# Antibody Fv design against Dictyostelium discoideum dynein light chain Tctex-type

Target sequence: MSTEIDQPFVVEEILTIIKEAVEISLQNTVYQHKQVPQWTQSIIDHSLKKISELNNKSYKYIVNCLIFQKTGAGFHTASSCLWDSANDGSCSYRWENKSMHCIISVFGCKI

Starting Fv, numbered sequentially along each chain: VH: QVQLVQSGAEVKKPGASVKVSCKASGYTFTRYAIHWVRQAPGQGLEWMGYIVTSRDNAKYNEKFKGKATMTSDTSASTAYMELSSLRSDDTAVYYCARTGNTSLSFAYWGQGTTVTVSS VL: DIVMTQSPSTLSASVGDRVTITCKASQSVGNFLAWYQQKPGKAPKLLISDASSLQSGVPSRFSGSGSGTEFTLTISSLQPDDFATYFCQQDKSTPYTFGQGTKLEIK

Computed backbone of the complex, before any changes:
């Protein structure tokens, strides 16, 4: 391959970032409904900051963060993308502790 | 179906080099790194490093810097690991591996390549 | 480097037994811990990711628990197919490191 001007979406780079973001915001926490907006924003902000440092100037990113309490209720989420499968990509990370689940998804689209 | 298919077994003399290949299929090759893991006879598993396939850029376990060289060929969807200045203690099975989509754990493994270094 | 220590090194058990294997990390790895099964001559197979997440196609008799520095793999009712060597691995920070393995043998 010749020298690239832009960098493709690399799953491991994104996973490393969002894994760290979750640990920083949620380690040693117990679900507290009024803290969840602050936690989700912190995870998203950390993730977007670190993604920007990858210097992927040809990509736009979407970060979605879900935090929900363990209550025994079922939960299902799904996504589908109509995009360029050769260049665009996504990944997600699922984290949990005794009281809650967290799901962070990142979508990268080449512009 | 994600598959990682490795090159066949090698027998080498001390001082030689060997290049192991790992051909990927069933996914977009440039989207994931390829990791290399070794297992000496009767021993545990040891992470050697990874190659970011899109940039042909490697990160090494410090123990293997200077011993291993990891590269990739995106047109062939193939990762390579070259071991230089082989010694008898380089005798091992060498695996390539890839993470899943939701964790950094190795969900996919090649079948392994046995490298035997004997004098 | 984060050192992963498994115990026991060898475990003898019978079909139907409940088996527990432990893994200790030299420093906290949060929940970034994987378990692999390996049979002779075969590549490792991922069983559990992130301490407790069961991989698709892995029987429900396998379960993982723990966080921080101590982790367990449990097989609730041992089957003949489960006689193998088991490895834990941390994926929190490079270099990623494996435990030395636990060989599960038929009694």
């Amino acid at each position: 391959m010749s020298t690239e001007i832009d960098q493709p979406f690399v799953v491991e780079e994104i996973l490393t970032i969002i894994k760290e973001a979750v640990e920083i915001s949620l380690q040693n926490t117990v679900y507290q409904h009024k803290q969840v907006p602050q936690w989700t924003q912190s995870i998203i902000d950390h993730s977007l900051k670190k993604i920007s440092e990858l210097n992927n100037k040809s990509y736009k990113y979407i970060v979605n963060c879900l935090i929900f309490q363990k209550t025994g209720a079922g939960f299902h989420t799904a996504s589908s993308c109509l995009w360029d499968s050769a260049n665009d990509g996504s990944c997600s990370y699922r984290w949990e502790n005794k009281s809650m689940h967290c799901i962070i998804s990142v979508f990268g689209c080449k512009i | 179906q994600v598959q990682l298919v490795q090159s066949g077994a090698e027998v080498k003399k001390p001082g030689a080099s060997v290049k192991v290949s790992c051909k990927a299929s069933g996914y977009t090759f440039t989207r994931y790194a390829i990791h290399w893991v070794r297992q000496a006879p009767g021993q545990g598993l040891e992470w050697m490093g990874y190659i970011v396939t899109s940039r042909d850029n490697a990160k090494y376990n410090e123990k293997f810097k200077g011993k291993a060289t990891m590269t990739s060929d995106t047109s062939a969807s193939t990762a390579y690991m070259e071991l230089s200045s082989l010694r008898s203690d380089d005798t091992a099975v060498y695996y390539c591996a890839r993470t899943g989509n939701t964790s950094l754990s190795f969900a996919y493994w090649g079948q392994g390549t046995t490298v035997t270094v004997s004098s | 480097d984060i050192v992963m220590t498994q115990s026991p090194s060898t475990l003898s058990a019978s079909v139907g037994d409940r088996v527990t294997i432990t893994c200790k990390a030299s420093q906290s790895v949060g929940n970034f811990l994987a378990w692999y099964q390996q049979k002779p001559g075969k590549a490792p197979k991922l069983l559990i990711s992130d301490a407790s997440s069961l991989q698709s196609g892995v029987p429900s008799r396998f379960s993982g628990s723990g966080s921080g520095t101590e982790f367990t793999l449990t097989i609730s009712s041992l089957q003949p197919d489960d006689f193998a060597t088991y490895f834990c691995q941390q994926d929190k920070s490079t270099p990623y490191t494996f435990g030395q393995g636990t060989k599960l043998e038929i009694k």

All structures and binding effects described here are computed predictions, not measurements.

## Heavy-chain loops around target Val11 and Glu12

Heavy-chain Thr99→Ile changes a CDR-H3 residue that rests against target Glu12. Predicted affinity is higher, and this becomes the best design so far, the parent and reference for each variant until it is replaced. Ile99 still meets Glu12, and its larger nonpolar side chain probably fits better against the glutamate's carbon atoms.

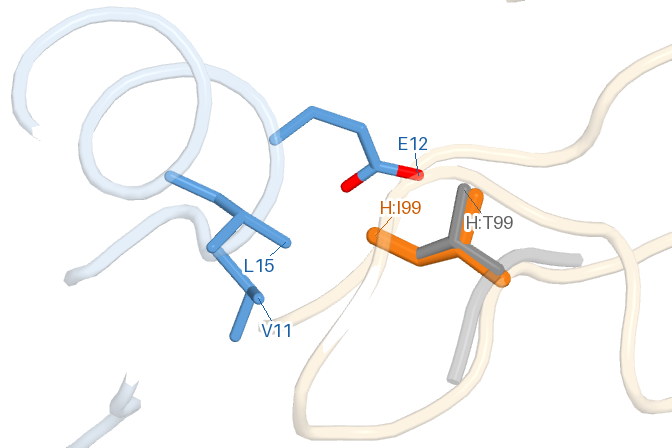
Heavy-chain Thr99→Ile, with the old side chain gray, the new one orange, and target Val11, Glu12 and Leu15 blue. Throughout, dashed lines are the polar contacts of just the one model drawn; a bond that most other predictions lack is treated as absent in the text.

Heavy-chain Arg31→Asn/Gly100→Ser comes with light-chain Ser53→Asn. Only Arg31, in CDR-H1, had steady contacts, touching target Phe9, Val11 and Gly89 and hydrogen-bonding to the Val11, Ser85 and Asp88 backbones. The variant comes out slightly ahead in the prediction and is kept. Asn31 bonds to the target backbone at Phe9 and Val11, Asn53 does so at Arg94, and Ser100 grazes Val11 and Leu15. Any of them could supply the gain.

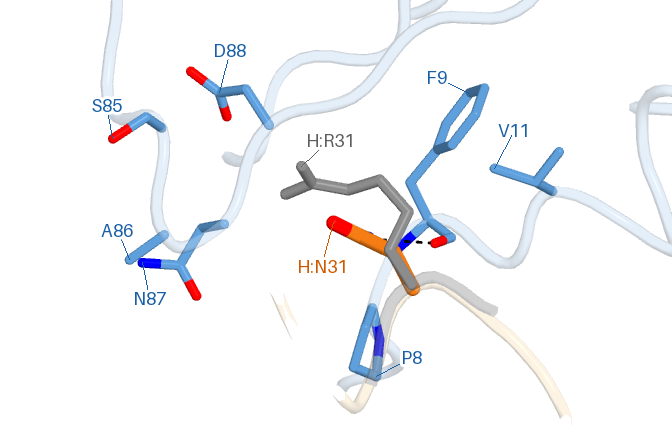
Heavy-chain Arg31→Asn near target Phe9, Val11, Ser85 and Asp88.

In heavy-chain Asn31→Arg/Asn101→Ser/Ser103→Asp, the old residues respectively bonded to target Phe9 and Val11, contacted Cys91 and Ser92, and brushed Leu15. Predicted affinity is lower. Arg31 and Ser101 make only glancing contacts, while Asp103 lies against target Tyr93. The lost backbone hydrogen bonds may explain the drop.

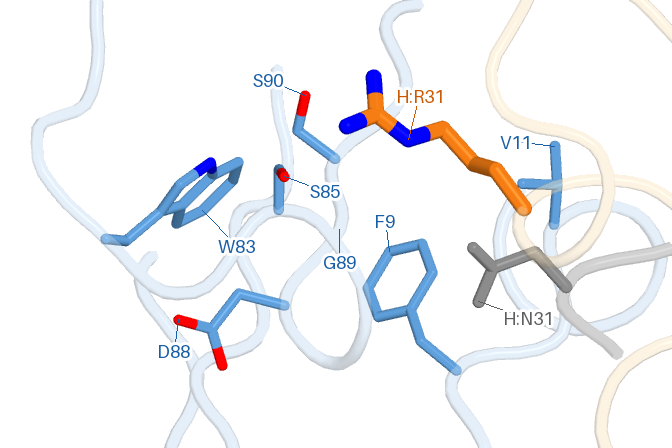
Heavy-chain Asn31→Arg with target Phe9, Val11, Trp83 and Asp88.

Heavy-chain Thr30→Trp enlarges a residue touching target Pro8. The prediction is about the same, so Thr30 stays. Tryptophan keeps that contact and bonds to the target Ala86 backbone, but heavy-chain Arg55 loses its salt bridge to Glu13, perhaps offsetting the gain.

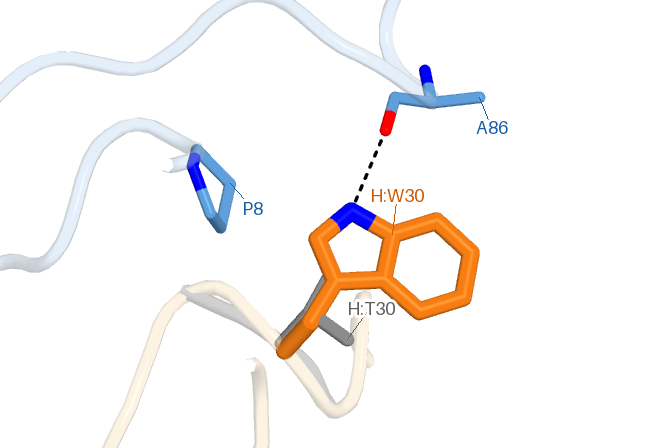
Heavy-chain Thr30→Trp beside target Pro8 and Ala86.

Heavy-chain Ile99→Asp replaces the nonpolar contact with target Glu12. It comes out far behind in the prediction. Two negative charges now sit close together, and heavy-chain Ala33 loses its hold on Glu12. Repulsion is the likely cause.

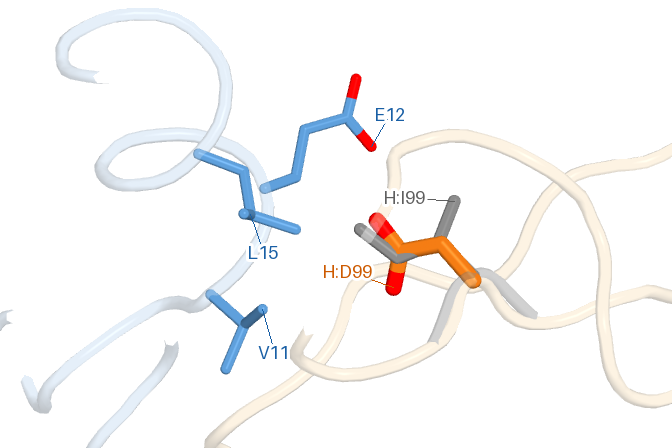
Heavy-chain Ile99→Asp with target Val11, Glu12 and Leu15.

## The target's Ser92 strand and the nearby helix

Heavy-chain Asn101→Ser, now alone, shortens a residue that touched target Cys91 and paired backbone to backbone with Ser92. Predicted affinity hardly moves, and Asn101 stays. Serine preserves the pairing, which suggests that the main chain matters more here than the side chain.

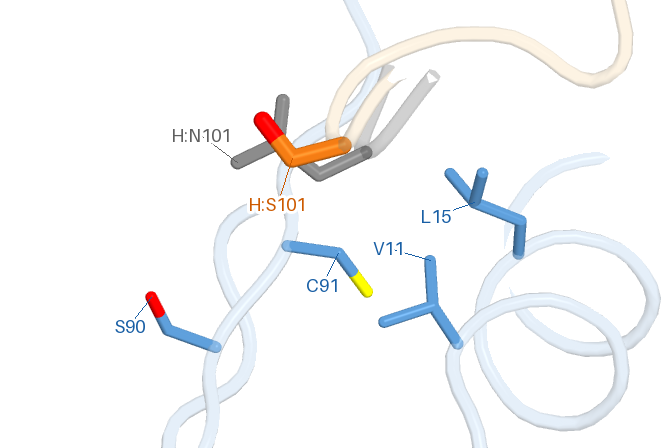
Heavy-chain Asn101→Ser near target Val11, Leu15, Ser90 and Cys91.

Heavy-chain Tyr32→Asn/His35→Tyr and light-chain Phe32→Leu alter contacts with target Val11, Glu12 and Lys19, respectively. The variant falls behind in the prediction. Each new residue keeps its partner, and Leu32 adds target Tyr93, but heavy-chain Asn31 and Ala33 lose their hydrogen bonds to Phe9 and Glu12. CDR-H1 may be seated less well.

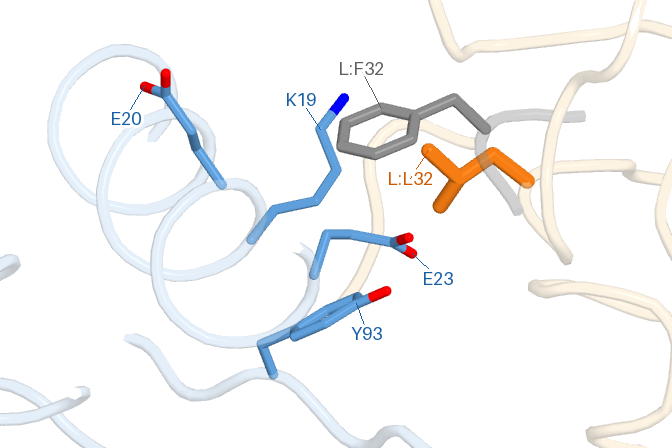
Light-chain Phe32→Leu with target Lys19, Glu23 and Tyr93.

Heavy-chain Ala33→Ile enlarges a residue that touched target Glu12 and bonded to it through its own backbone. Predicted affinity is slightly higher, and the mutation is carried forward. Ile33 spans target Val10 and Glu12. The added nonpolar surface plausibly outweighs the backbone bond, absent in this model, and heavy-chain Val52's lost contact with Val10.

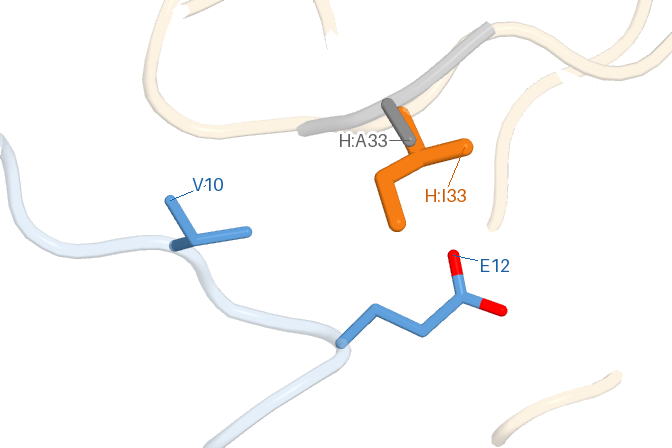
Heavy-chain Ala33→Ile beside target Val10 and Glu12.

Heavy-chain Thr28→Leu/Asn31→Val/Ile33→His reworks CDR-H1, where these residues respectively skimmed target Ser85 and Ala86, bonded to Phe9 and Val11, and covered Val10 and Glu12. Predicted affinity is lower. His33 hydrogen-bonds to Glu12, but Val31 has no polar side chain to offer the Phe9 backbone. Salt bridges from heavy-chain Arg55 to target Glu13 and light-chain Asp50 to Lys19 also disappear, so the cost may be spread out.

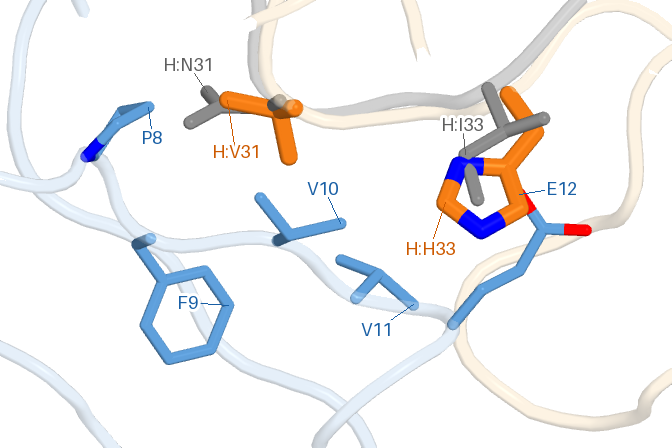
Heavy-chain Asn31→Val/Ile33→His along target Pro8 through Glu12.

## The light-chain loops and CDR-H3

Light-chain Asn31→Gln lengthens a CDR-L1 residue in faint contact with target Trp95 and Glu96. The prediction is level, and the mutation is not kept. Gln31 also reaches target Glu23 and Tyr93, probably too loosely to matter.

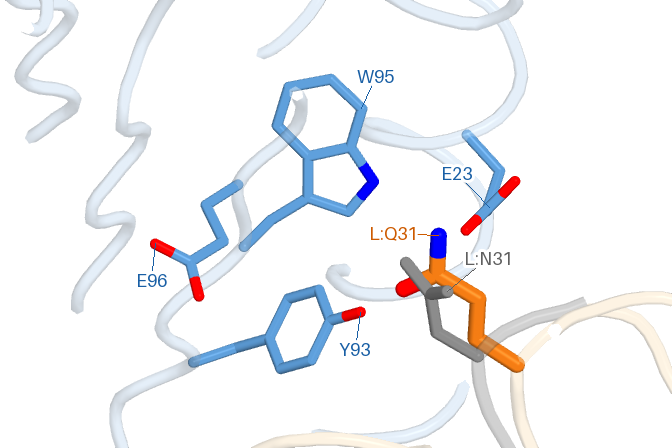
Light-chain Asn31→Gln near target Glu23, Tyr93, Trp95 and Glu96.

Heavy-chain Thr102→His joins light-chain Phe32→Asp/Tyr96→Asn. Thr102 brushed target Leu15, Ser92 and Tyr93, Phe32 lay against Lys19, and Tyr96 grazed Glu12. The variant comes out ahead in the prediction and becomes the best design so far. His102 hydrogen-bonds to target Ser92, and Asn96 has no steady contact. Asp32 forms a salt bridge with target Lys19, as light-chain Asp50 and Asp91 do. That charge pairing is a plausible contributor, though it is not isolated here.

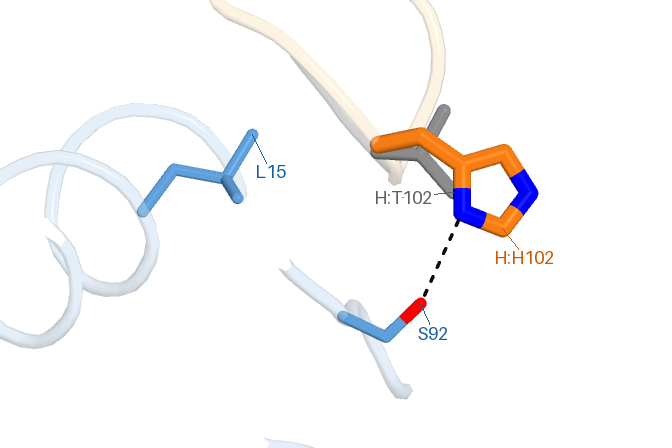
Heavy-chain Thr102→His beside target Leu15 and Ser92.

Heavy-chain His102→Thr reverts the residue bonded to target Ser92. Predicted affinity is essentially unchanged, and His102 stays. Threonine makes only faint contacts, so the preceding gain probably came from one or both light-chain mutations.

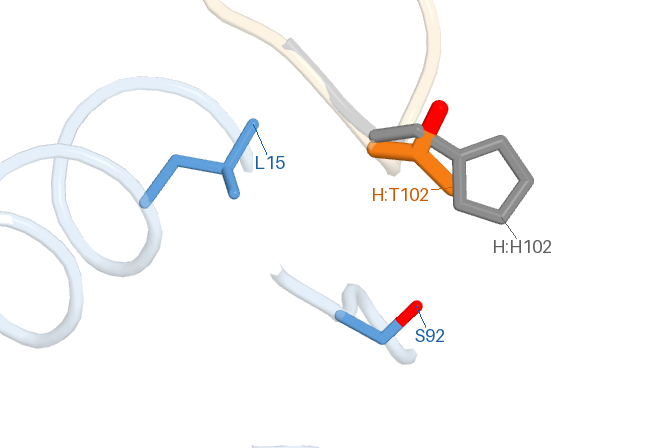
Heavy-chain His102→Thr beside target Leu15 and Ser92.

## Contacts with target Glu12, Glu13 and Glu23

Heavy-chain Asn31→Arg/Ile33→Glu/Asn101→Ser changes the partners of target Phe9 and Val11, of Glu12, and of Ser90 through Ser92. The variant ties in the prediction and is set aside. Arg31 bonds to the target backbone at Ser85, Ala86 and Asp88, while Glu33 brings a like charge near Glu12 and heavy-chain His35 loses its bond there. These effects may cancel.

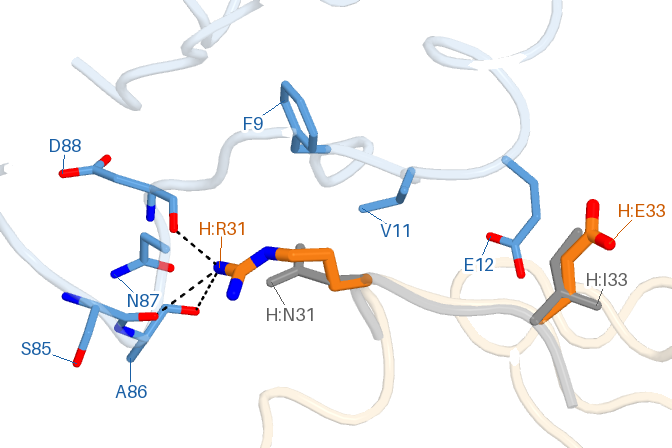
Heavy-chain Asn31→Arg/Ile33→Glu with target Phe9, Val11, Glu12 and Ser85 through Asp88.

Light-chain Lys92→Tyr replaces a CDR-L3 residue salt-bridged to target Glu23. Predicted affinity is similar, so Lys92 remains. Tyrosine finds no steady partner, suggesting that the bridge contributes little.

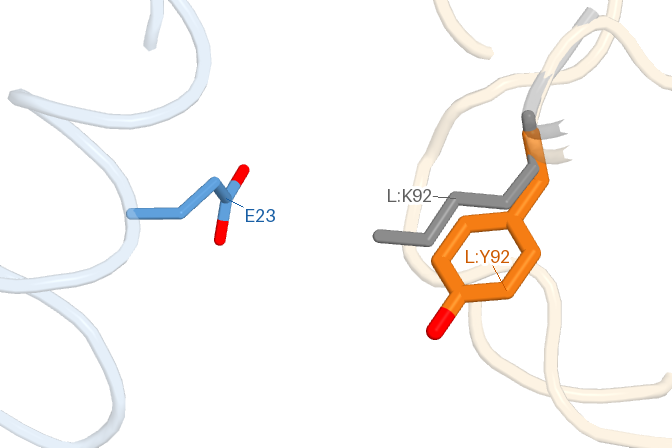
Light-chain Lys92→Tyr with target Glu23.

In heavy-chain Thr28→Leu/Arg55→Thr/His102→Ser, the old residues respectively bonded to the target Ser85 backbone, to Gln7 and Glu13, and to Ser92. This comes out behind in the prediction. Leu28 leans on target Ala86 and Asn87, Thr55 loses steady contact, and Ser102 only skims the surface. Since threonine was tolerated at 102, the polar contacts lost at 55 or 28 are likelier causes.

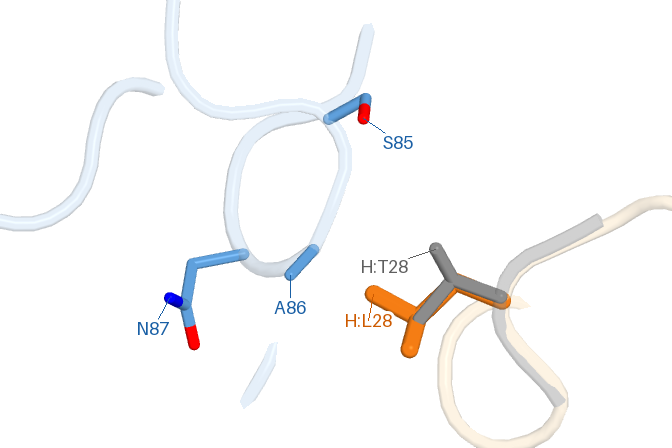
Heavy-chain Thr28→Leu near target Ser85, Ala86 and Asn87.

Heavy-chain Asn31→Tyr/Arg55→Gln/Ile99→Arg alters the contacts with target Phe9 and Val11, with Gln7 and Glu13, and with Glu12. Predicted affinity is far lower. Arg99 gains a salt bridge to Glu12 and Tyr31 bonds to the target Ala86 and Asn87 backbones, but the Glu13 bridge and heavy-chain Ile33's backbone bond to Glu12 are lost. Arginine may be too bulky at 99, although the other mutations could share the blame.

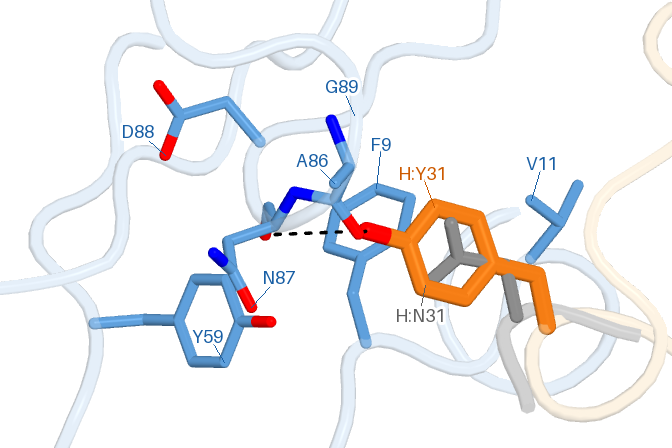
Heavy-chain Asn31→Tyr with target Phe9, Val11, Ala86 and Asn87.

## Around target Lys19

Light-chain Asp50→Tyr replaces a CDR-L2 salt bridge to target Lys19. The prediction puts it behind the best design so far. Tyr50 touches target Lys19, Tyr93 and Trp95 and hydrogen-bonds to Glu23 and Tyr93, but light-chain Asp91 also loses its bridge to Lys19, and heavy-chain Leu104 its contact there. The ring apparently cannot make up for disturbing the lysine's surroundings.

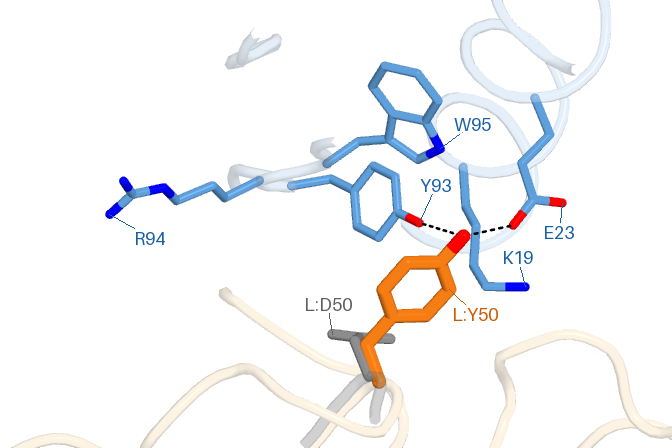
Light-chain Asp50→Tyr among target Lys19, Glu23, Tyr93 and Trp95.

Heavy-chain His102→Thr and light-chain Asn31→Gln/Lys92→Arg change residues that respectively bonded to target Ser92, grazed Trp95 and bridged to Glu23. Predicted affinity holds steady, and none is kept. Arg92 preserves the bridge while the others touch lightly, consistent with the tolerance already seen at these positions.

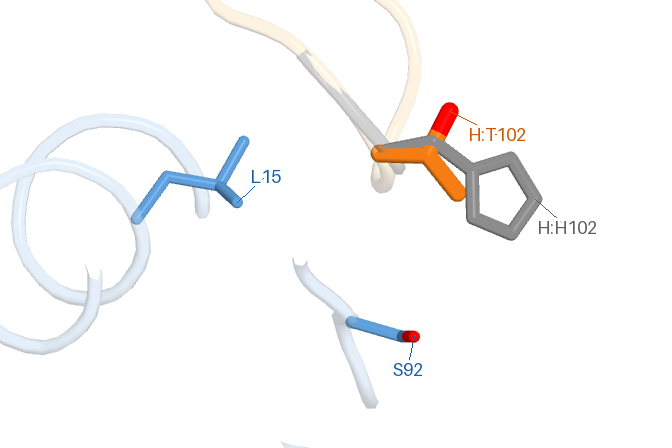
Heavy-chain His102→Thr with target Leu15 and Ser92.

Heavy-chain Leu104→Ser shrinks a CDR-H3 residue lying across target Glu12, Leu15 and Lys19. Predicted affinity is lower. Serine hydrogen-bonds to Lys19, which probably cannot replace leucine's nonpolar coverage of the helix.

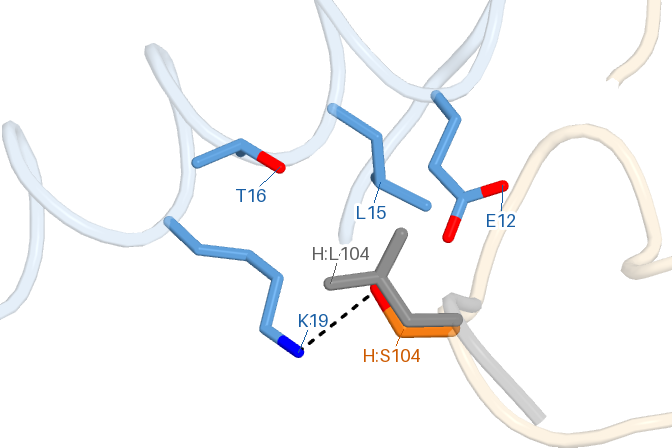
Heavy-chain Leu104→Ser with target Glu12, Leu15, Thr16 and Lys19.

## The whole interface

The best design overall carries heavy-chain Arg31→Asn/Ala33→Ile/Thr99→Ile/Gly100→Ser/Thr102→His and light-chain Phe32→Asp/Ser53→Asn/Tyr96→Asn. Its predicted affinity is far higher than the starting design's, and its interface is modelled with confidence.

Its sequence: VH: QVQLVQSGAEVKKPGASVKVSCKASGYTFTNYIIHWVRQAPGQGLEWMGYIVTSRDNAKYNEKFKGKATMTSDTSASTAYMELSSLRSDDTAVYYCARISNHSLSFAYWGQGTTVTVSS VL: DIVMTQSPSTLSASVGDRVTITCKASQSVGNDLAWYQQKPGKAPKLLISDASNLQSGVPSRFSGSGSGTEFTLTISSLQPDDFATYFCQQDKSTPNTFGQGTKLEIK

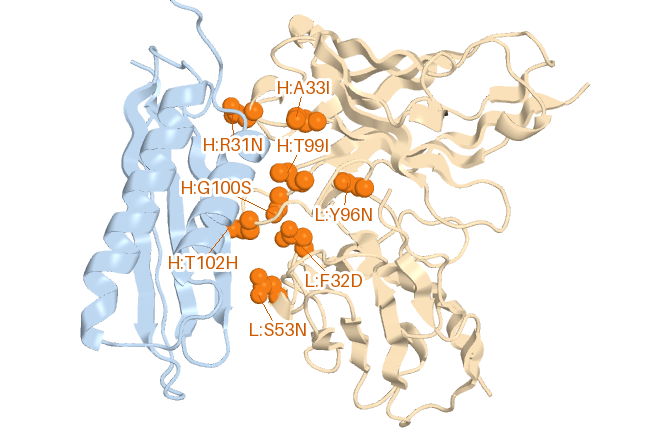
The whole complex, with the target pale blue, the binder pale orange, and side chains that differ from the start as orange spheres.

The predictions favor nonpolar side chains against the target helix: isoleucine at heavy-chain 99, leucine at 104 and, by a slight margin, isoleucine at 33. Around target Lys19 they favor light-chain aspartates at 32, 50 and 91, with the most direct evidence for 50. The favored design also holds the target backbone through heavy-chain Asn31 and Asn101, though serine serves at 101. Heavy-chain His35 and Arg55 provide polar partners for target Glu12 and Glu13, but neither was changed alone. Heavy-chain 30 and 102 and light-chain 31 and 92 tolerate the single substitutions tried.

The predictions argue against an acid at heavy-chain 99, a small polar residue at 104, and an aromatic ring in place of light-chain Asp50. Arginine at heavy-chain 99 is also suspect. Extra contacts appear to be a poor trade when they disturb the fit around target Glu12 or the charge pairing at Lys19.